Side-chain replacements in a nanobody directed at a DUF4258 domain-containing protein

An arginine in a loop near the C-terminus stood out in the binding site, a long, positively charged side chain close to an acidic stretch of the chain. It belonged to the target, a DUF4258 domain-containing protein from Euryarchaeota, and the binder was a nanobody of 126 residues. All structures and binding outcomes described here were computed, not measured.

Target sequence: MPDYSSKINRFLTEDSFIISNHARTRMFERRVSTAGIIKLLMKGEIIEEYPDDEPCPSVLMLGYIYDQPYHLVTGICEDHLRIITVYLPDELHWINPKIRRKNNDS

Starting nanobody: QVQLQESGGGLVQAGGSLRLSCAASGRLSDDTAMGWYRQAPGKEREFVATIFWDGRRNYADSVKGRFTISRDNAKNTVYLQMNSLKPEDTAVYYCAASLYAYTSYHIRDESDITYWGQGTQVTVSS

The two are predicted to dock like this:
């Protein structure tokens, strides 16, 4: 299994990441700066992995900015990170910020 | 409200190809995914493929390498190119959309689907 945490740390050190126009819009709407994105990548926890996503595997990270939980979806490509989106988990879809609510199991 | 309309189904010989289309009425938001499910006679409906607003794609293992999902943003339409078709691909294919779709996990569960199309029959003869 790939070590996504190690890849994220390496690409951050190399400054090898791209923030999509969509992600920048979500950052503005949800009050997340570029420094906030870097903090989520550095200090966040990978809570789900999607190794079969194309064109690149992706992960869901949980982190906190000023005690608010944020979810960050990032692609882990061969030579860079792709910041896909950032949002706040809601109670309709998450039991808590780390545990997904499953309709069939509730 | 969003309505989904499939087209492109039909009868094809094994080894052949078909391209399904799904047109959405109006514009889906950026936090959506569209995809395809299928239901063979006597079986439960199963996930086939999904594409997100950002171009991420995910496929069921049974179709990887044979099926390709794509999107034409100008036409508000998604496509499923089905190559190397097998008799076990015979099914009614349903277009599906989820309004809360940030990760590939959100559309692979049938309970997360917000809108369904009417279905189109694909029959693969031996």
């Amino acid at each position: 299994m790939p070590d996504y945490s190690s890849k994220i740390n390496r690409f951050l050190t190399e400054d090898s990441f791209i923030i999509s126009n969509h992600a920048r819009t979500r950052m503005f709407e949800r009050r997340v700066s570029t420094a906030g994105i870097i903090k989520l990548l550095m200090k966040g926890e990978i809570i789900e992995e999607y190794p079969d996503d194309e064109p690149c595997p992706s992960v869901l990270m949980l982190g906190y900015i000023y005690d608010q939980p944020y979810h960050l979806v990032t692609g882990i490509c061969e030579d860079h990170l792709r910041i896909i989106t950032v949002y706040l988990p809601d109670e309709l879809h998450w039991i808590n910020p780390k545990i997904r609510r499953k309709n069939n199991d509730s | 409200q969003v309505q989904l309309q499939e087209s492109g189904g039909g009868l094809v010989q094994a080894g052949g190809s078909l391209r399904l289309s799904c047109a959405a009425s109006g514009r889906l938001s950026d936090d959506t995914a569209m995809g395809w499910y299928r239901q063979a006679p006597g079986k439960e409906r199963e996930f086939v493929a999904t594409i997100f607003w950002d171009g991420r794609r995910n496929y069921a293992d049974s179709v990887k390498g044979r099926f390709t999902i794509s999107r034409d943003n100008a036409k508000n339409t998604v496509y499923l190119q089905m190559n190397s078709l097998k008799p076990e691909d015979t099914a009614v294919y349903y277009c599906a959309a989820s309004l809360y779709a940030y990760t590939s996990y959100h559309i692979r569960d049938e309970s997360d689907i917000t809108y369904w199309g009417q279905g189109t029959q694909v029959t693969v003869s031996s």

Residues were numbered sequentially along each chain, not by an antibody scheme, making that arginine target R100. In the starting model, the binder's CDR3 lay against it and against target Y50, Y87 and H93. CDR2 covered target H22, I84 and T85 and ran beside the acidic loop at target D52 to E54, while CDR1 reached target R30. Each candidate was made from, and compared with, the best design so far, called the incumbent.

1. Carrying W53Q, the binder was predicted to be severely impaired in binding relative to the starting design. The CDR2 tryptophan had rested against target H22, I84 and T85, whereas the glutamine variant could not be placed reliably. A smaller, polar amide probably could not cover this partly nonpolar patch as the indole had. The starting design remained the incumbent.

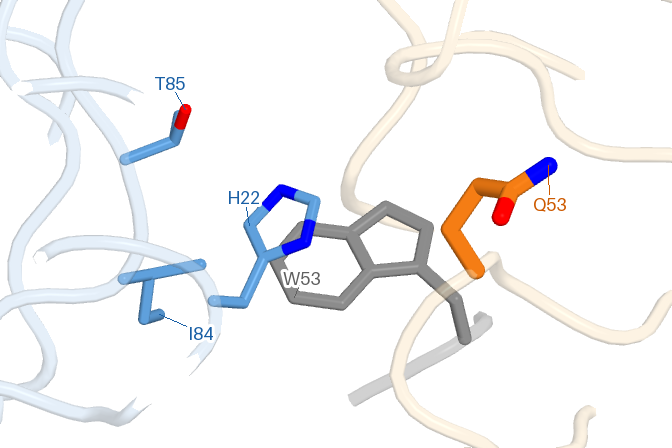
W53Q beside target H22, I84 and T85, with the old side chain in gray, the new one in orange and target residues in blue. In every panel, a dashed line is a polar contact in that particular model; a bond that most other predictions lack is treated as absent in the text.

2. Incorporating R57F and S111T was expected to reduce affinity sharply, and neither was retained. Binder R57 in CDR2 had shared a backbone hydrogen bond with target E54, and S111 in CDR3 had touched target N103. The new pose was uncertain. Phenylalanine may have suited the acidic surroundings less well than arginine, but the effects of the replacements could not be separated.

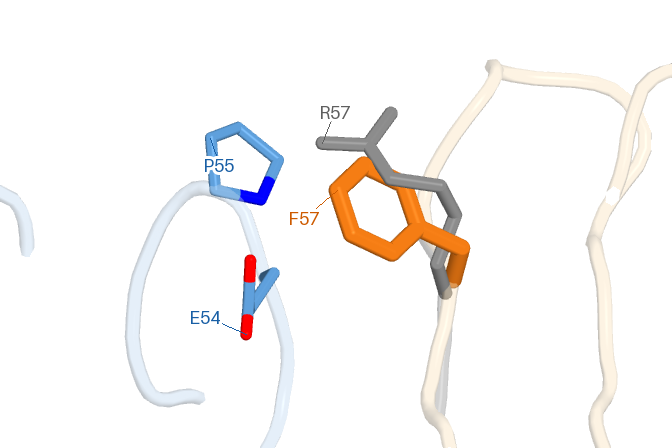
R57F with target E54 and P55.

3. When R56K and Y100I were tried, modelled binding dropped steeply, leaving the incumbent in place. Binder R56 in CDR2 had lain against target I84, and Y100 in CDR3 against target H93. Each replacement removed a flat group able to pack against a surface, but without a dependable model of the complex the cause remained open.

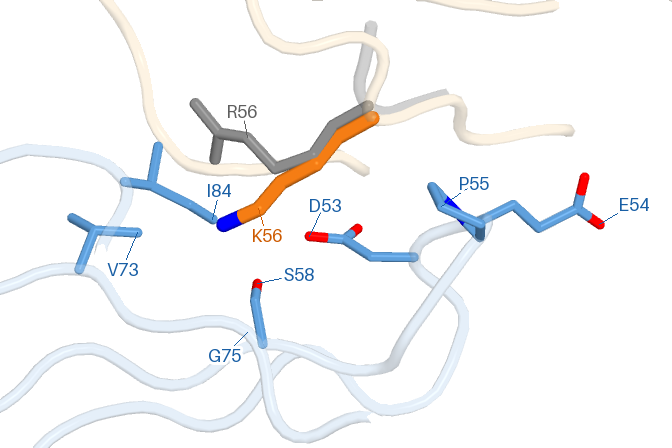
R56K, with the variant laid onto the earlier design's pose, near target D53, E54, P55, V73 and I84.

4. As a result of D112Y, predicted affinity was gained. The CDR3 aspartate had only grazed target N103, while the tyrosine packed against target H93 and hydrogen-bonded to target R100. Its longer reach, with a ring for packing and a hydroxyl at the tip, apparently made better use of this target loop. The candidate became the incumbent.

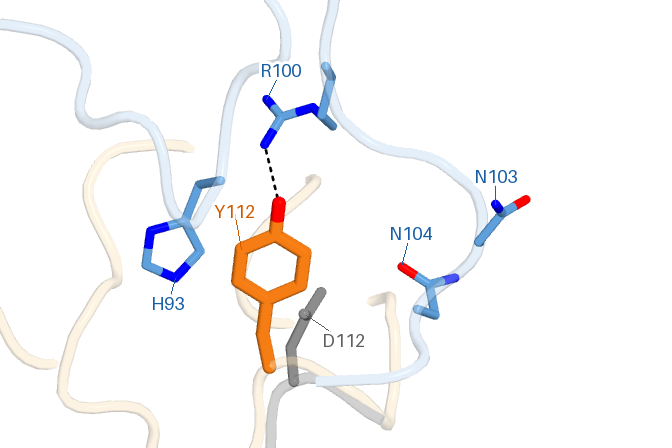
D112Y with target H93, R100, N103 and N104.

5. The variant with S111A and Y112D was computed to bind worse and was set aside. At binder position 111, contact merely moved from target N104 to N103. The returning aspartate gave up the tyrosine's contacts with target H93 and R100. Given the preceding candidate, that reversal probably accounted for the decline, although the alanine was not assessed alone.

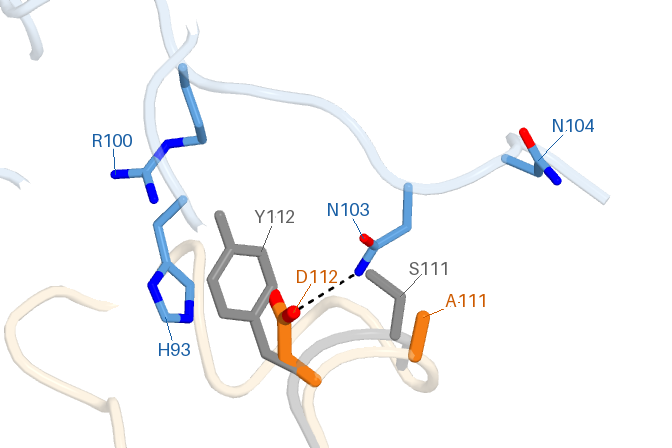
Y112D and S111A with target H93, R100, N103 and N104.

6. Together, Y100N and H106S made predicted binding stronger, and both were carried forward. Binder Y100 had by then contacted target H93 and W94, and binder H106 had hydrogen-bonded to target R100; their smaller successors hardly reached the target. Meanwhile, binder Y105 left target R100, settled against target E48 and Y50, and hydrogen-bonded to the backbone of target E49. The benefit may therefore have come from a rearrangement of CDR3, with neither replacement separately responsible as far as could be shown.

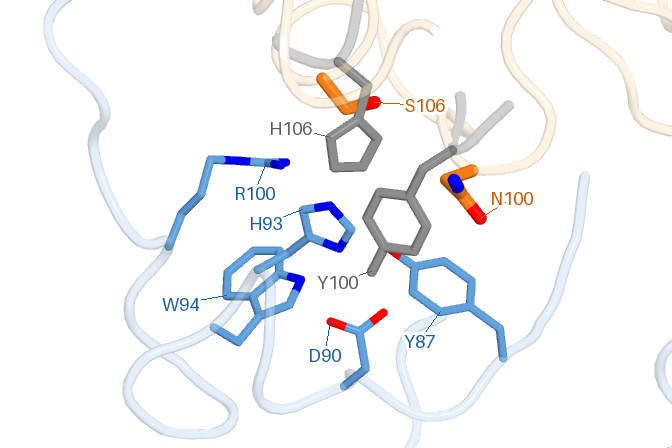
Y100N and H106S with target Y87, D90, H93, W94 and R100.

7. With N58K and S111T, the binder was greatly impaired in modelled binding, and the incumbent stood. In CDR2, the asparagine's hydrogen bond to target D53 gave way to a lysine salt bridge with target D52, while binder T111 packed against target N103. However, the salt bridges from binder K64 to target D52 and from binder R57 to target E54 disappeared. The added charge may have disrupted an existing network, though a contribution from S111T could not be excluded.

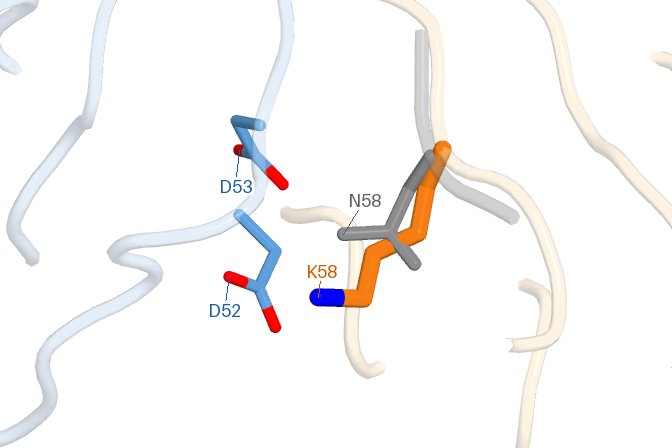
N58K with target D52 and D53.

8. Introducing N58K with N100H was predicted to reduce affinity heavily, so the pair was rejected. Binder N58 had hydrogen-bonded to target D53, whereas binder N100 had only brushed target H93. No trustworthy pose emerged. A second large decline involving N58K cast suspicion on the lysine without isolating it.

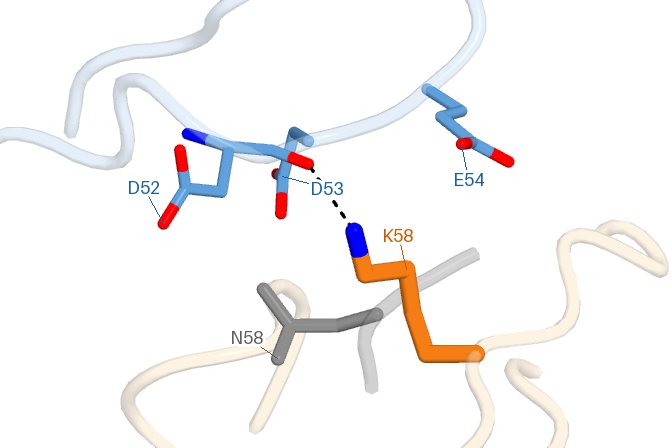
N58K with target D52, D53 and E54.

9. Y105I and Y112T were tried next; computed binding fell far below that of the incumbent, which was kept. Binder I105 still lay against target E48 and Y50 and also reached target R100, but it lacked the tyrosine's hydrogen bond to the backbone of target E49. Binder T112 made no lasting contact, forfeiting those with target H93 and R100. Earlier results made position 112 a likely contributor, but both CDR3 rings had been removed at once.

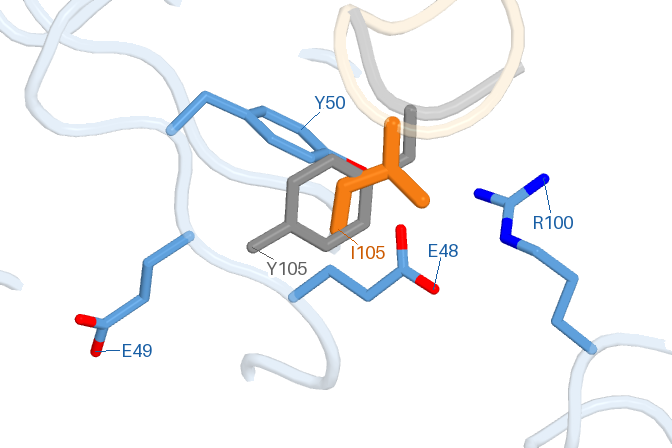
Y105I with target E48, E49, Y50 and R100.

10. Following D54I and S104T, much of the predicted affinity was lost, and neither replacement was adopted. Binder D54 in CDR2 had scarcely met target I84, while S104 in CDR3 had hydrogen-bonded to target D53. Threonine preserves a hydroxyl, but its extra methyl group might have crowded that bond. This remained conjecture, since the pose was unresolved and the isoleucine could equally have been responsible.

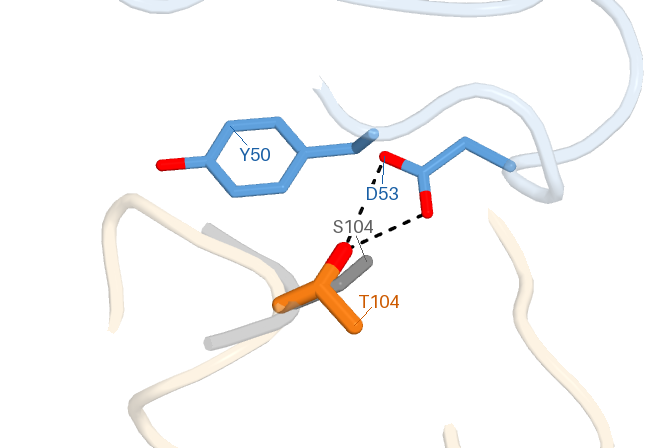
S104T with target Y50 and D53.

11. The variant bearing S98A and S106Y bound worse in the model and was discarded. CDR3 position 98 had no persistent target contact in either form. Binder S106 had been at the edge of target R100, whereas the tyrosine leaned on target H93. Binder T103 lost its hydrogen bond to target R100, and binder Y105 moved from target E48 and E49 back toward that arginine. Bulk at position 106 plausibly disturbed its neighbours.

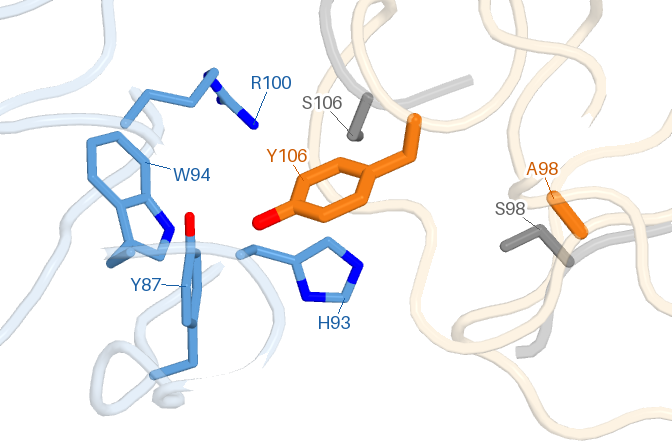
S106Y and S98A with target Y87, H93, W94 and R100.

12. Y102D made predicted binding much weaker and was not kept. The CDR3 tyrosine had covered target T85 and Y87. The aspartate still touched both and added a salt bridge to target R26, but binder W53 lost its hydrogen bond to target H22 and its packing against target T85. The aromatic ring appeared to support the surrounding interface in a way that a new charge pair could not replace.

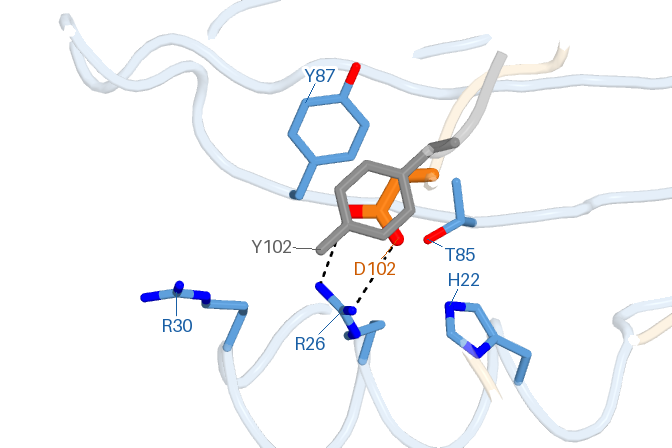
Y102D with target H22, R26, R30, T85 and Y87.

13. Carrying D54F and D109T, the binder was impaired in computed binding, and the incumbent was unchanged. Binder position 54, previously just within reach of target I84, now set a phenyl ring against target H22, while binder W53 lost contact with target H22 and T85. In CDR3, the threonine gave up the aspartate's hydrogen bond and packing with target N103. Displacement of the tryptophan, the loosened CDR3 contact, or both could have explained the result.

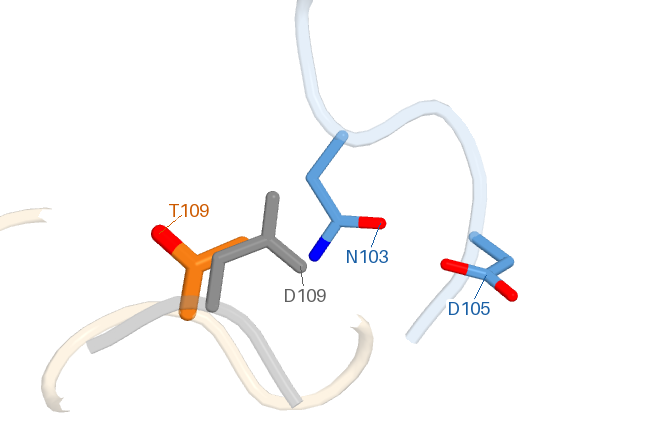
D109T with target N103 and D105.

14. Incorporating L99E and S106D was predicted to boost affinity, and this candidate became the incumbent. Binder D106 formed a salt bridge with target R100, which the serine had only skimmed, although binder Y105 lost its hydrogen bond to the backbone of target E49. CDR3 position 99 had no stable target contact before or after. Charge pairing with the arginine was the likelier explanation, but an indirect effect of L99E remained possible.

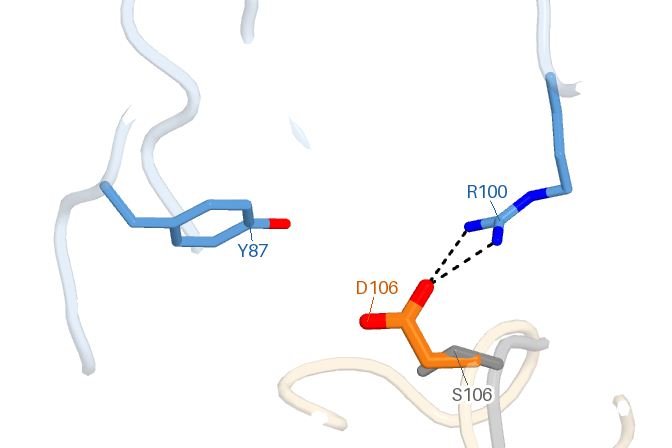
S106D with target Y87 and R100.

15. When D31N was tried, modelled binding held about steady, and the incumbent was retained. The CDR1 aspartate had by this stage packed against target H22 and formed a salt bridge with target R26. Asparagine preserved only the packing, suggesting that this charge pair contributed little, as is common where water competes for the charges.

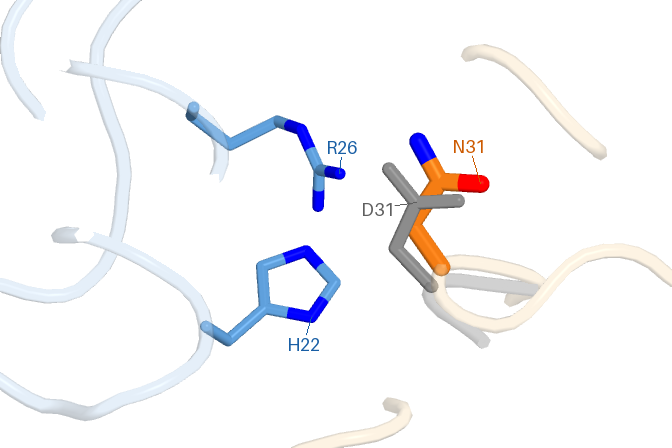
D31N with target H22 and R26.

16. As a result of N100S and Y105F, predicted affinity was neither appreciably gained nor lost, and the pair was not carried forward. Binder position 100 lost its marginal contact with target H93, while binder F105 lay against target E48 and Y50 just as the tyrosine had. The ring seemed sufficient there without its hydroxyl.

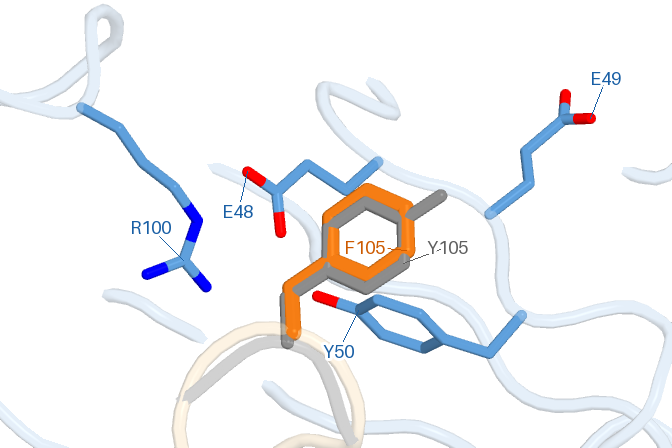
Y105F with target E48, E49, Y50 and R100.

17. The variant combining Y102E and D106E was expected to bind worse and was dropped. Binder E102 kept contact with target Y87 but not T85, while binder E106 preserved the salt bridge to target R100 and added packing against it. Binder W53 also lost target T85, and binder T103 lost its hydrogen bond to target Y50. The resemblance to Y102D pointed toward the missing ring, although the longer acid at position 106 was not tested alone.

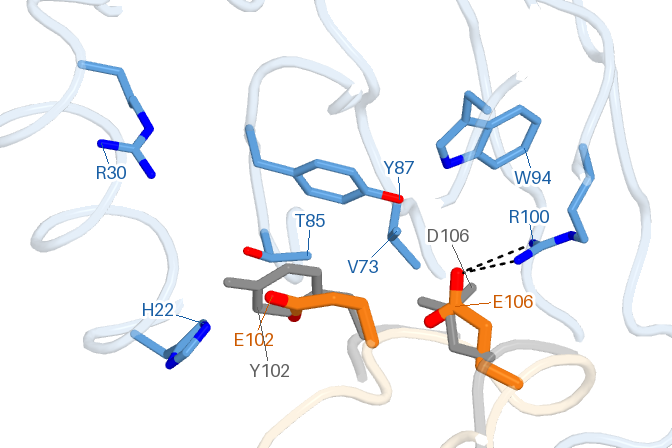
Y102E and D106E with target H22, R30, T85, Y87, W94 and R100.

Candidate 14 ranked best overall. It differed from the start by L99E, Y100N, H106D and D112Y, all in CDR3, and was predicted to bind far better, with a confidently modelled interface.

Final nanobody: QVQLQESGGGLVQAGGSLRLSCAASGRLSDDTAMGWYRQAPGKEREFVATIFWDGRRNYADSVKGRFTISRDNAKNTVYLQMNSLKPEDTAVYYCAASENAYTSYDIRDESYITYWGQGTQVTVSS

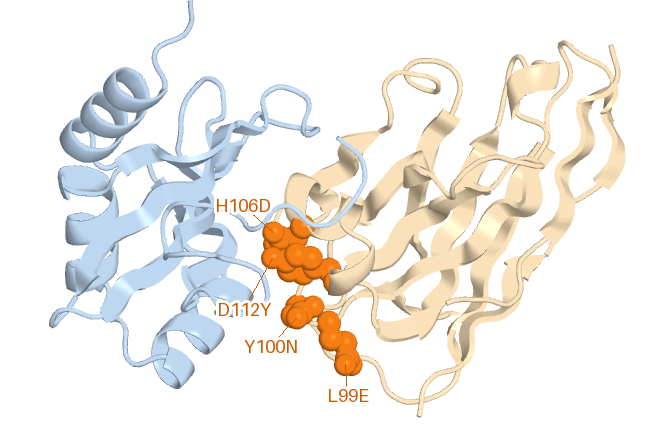
The whole final complex, with the target in pale blue, the binder in pale orange and the side chains that differ from the start as orange spheres.

The predictions favored a binder that brought aromatic side chains to this target: W53 against target H22 and T85, Y102 across target T85 and Y87, and Y112 against target H93. Each was supported by a single replacement. At binder position 105, either tyrosine or phenylalanine appeared to suit target E48 and Y50. Paired replacements suggested, less firmly, an aspartate at binder position 106 to meet target R100 and a small polar residue at binder position 100. They also favored preserving binder R57, N58 and S104 along the target's acidic loop, whereas the charge at binder position 31 seemed dispensable.

The predictions disfavored an acid in place of binder Y102 and, with less certainty, lysine at position 58 or bulky rings at positions 54 and 106. Those variants often made a new contact while established ones were lost nearby, so a replacement was best judged by its modelled effect on the whole interface.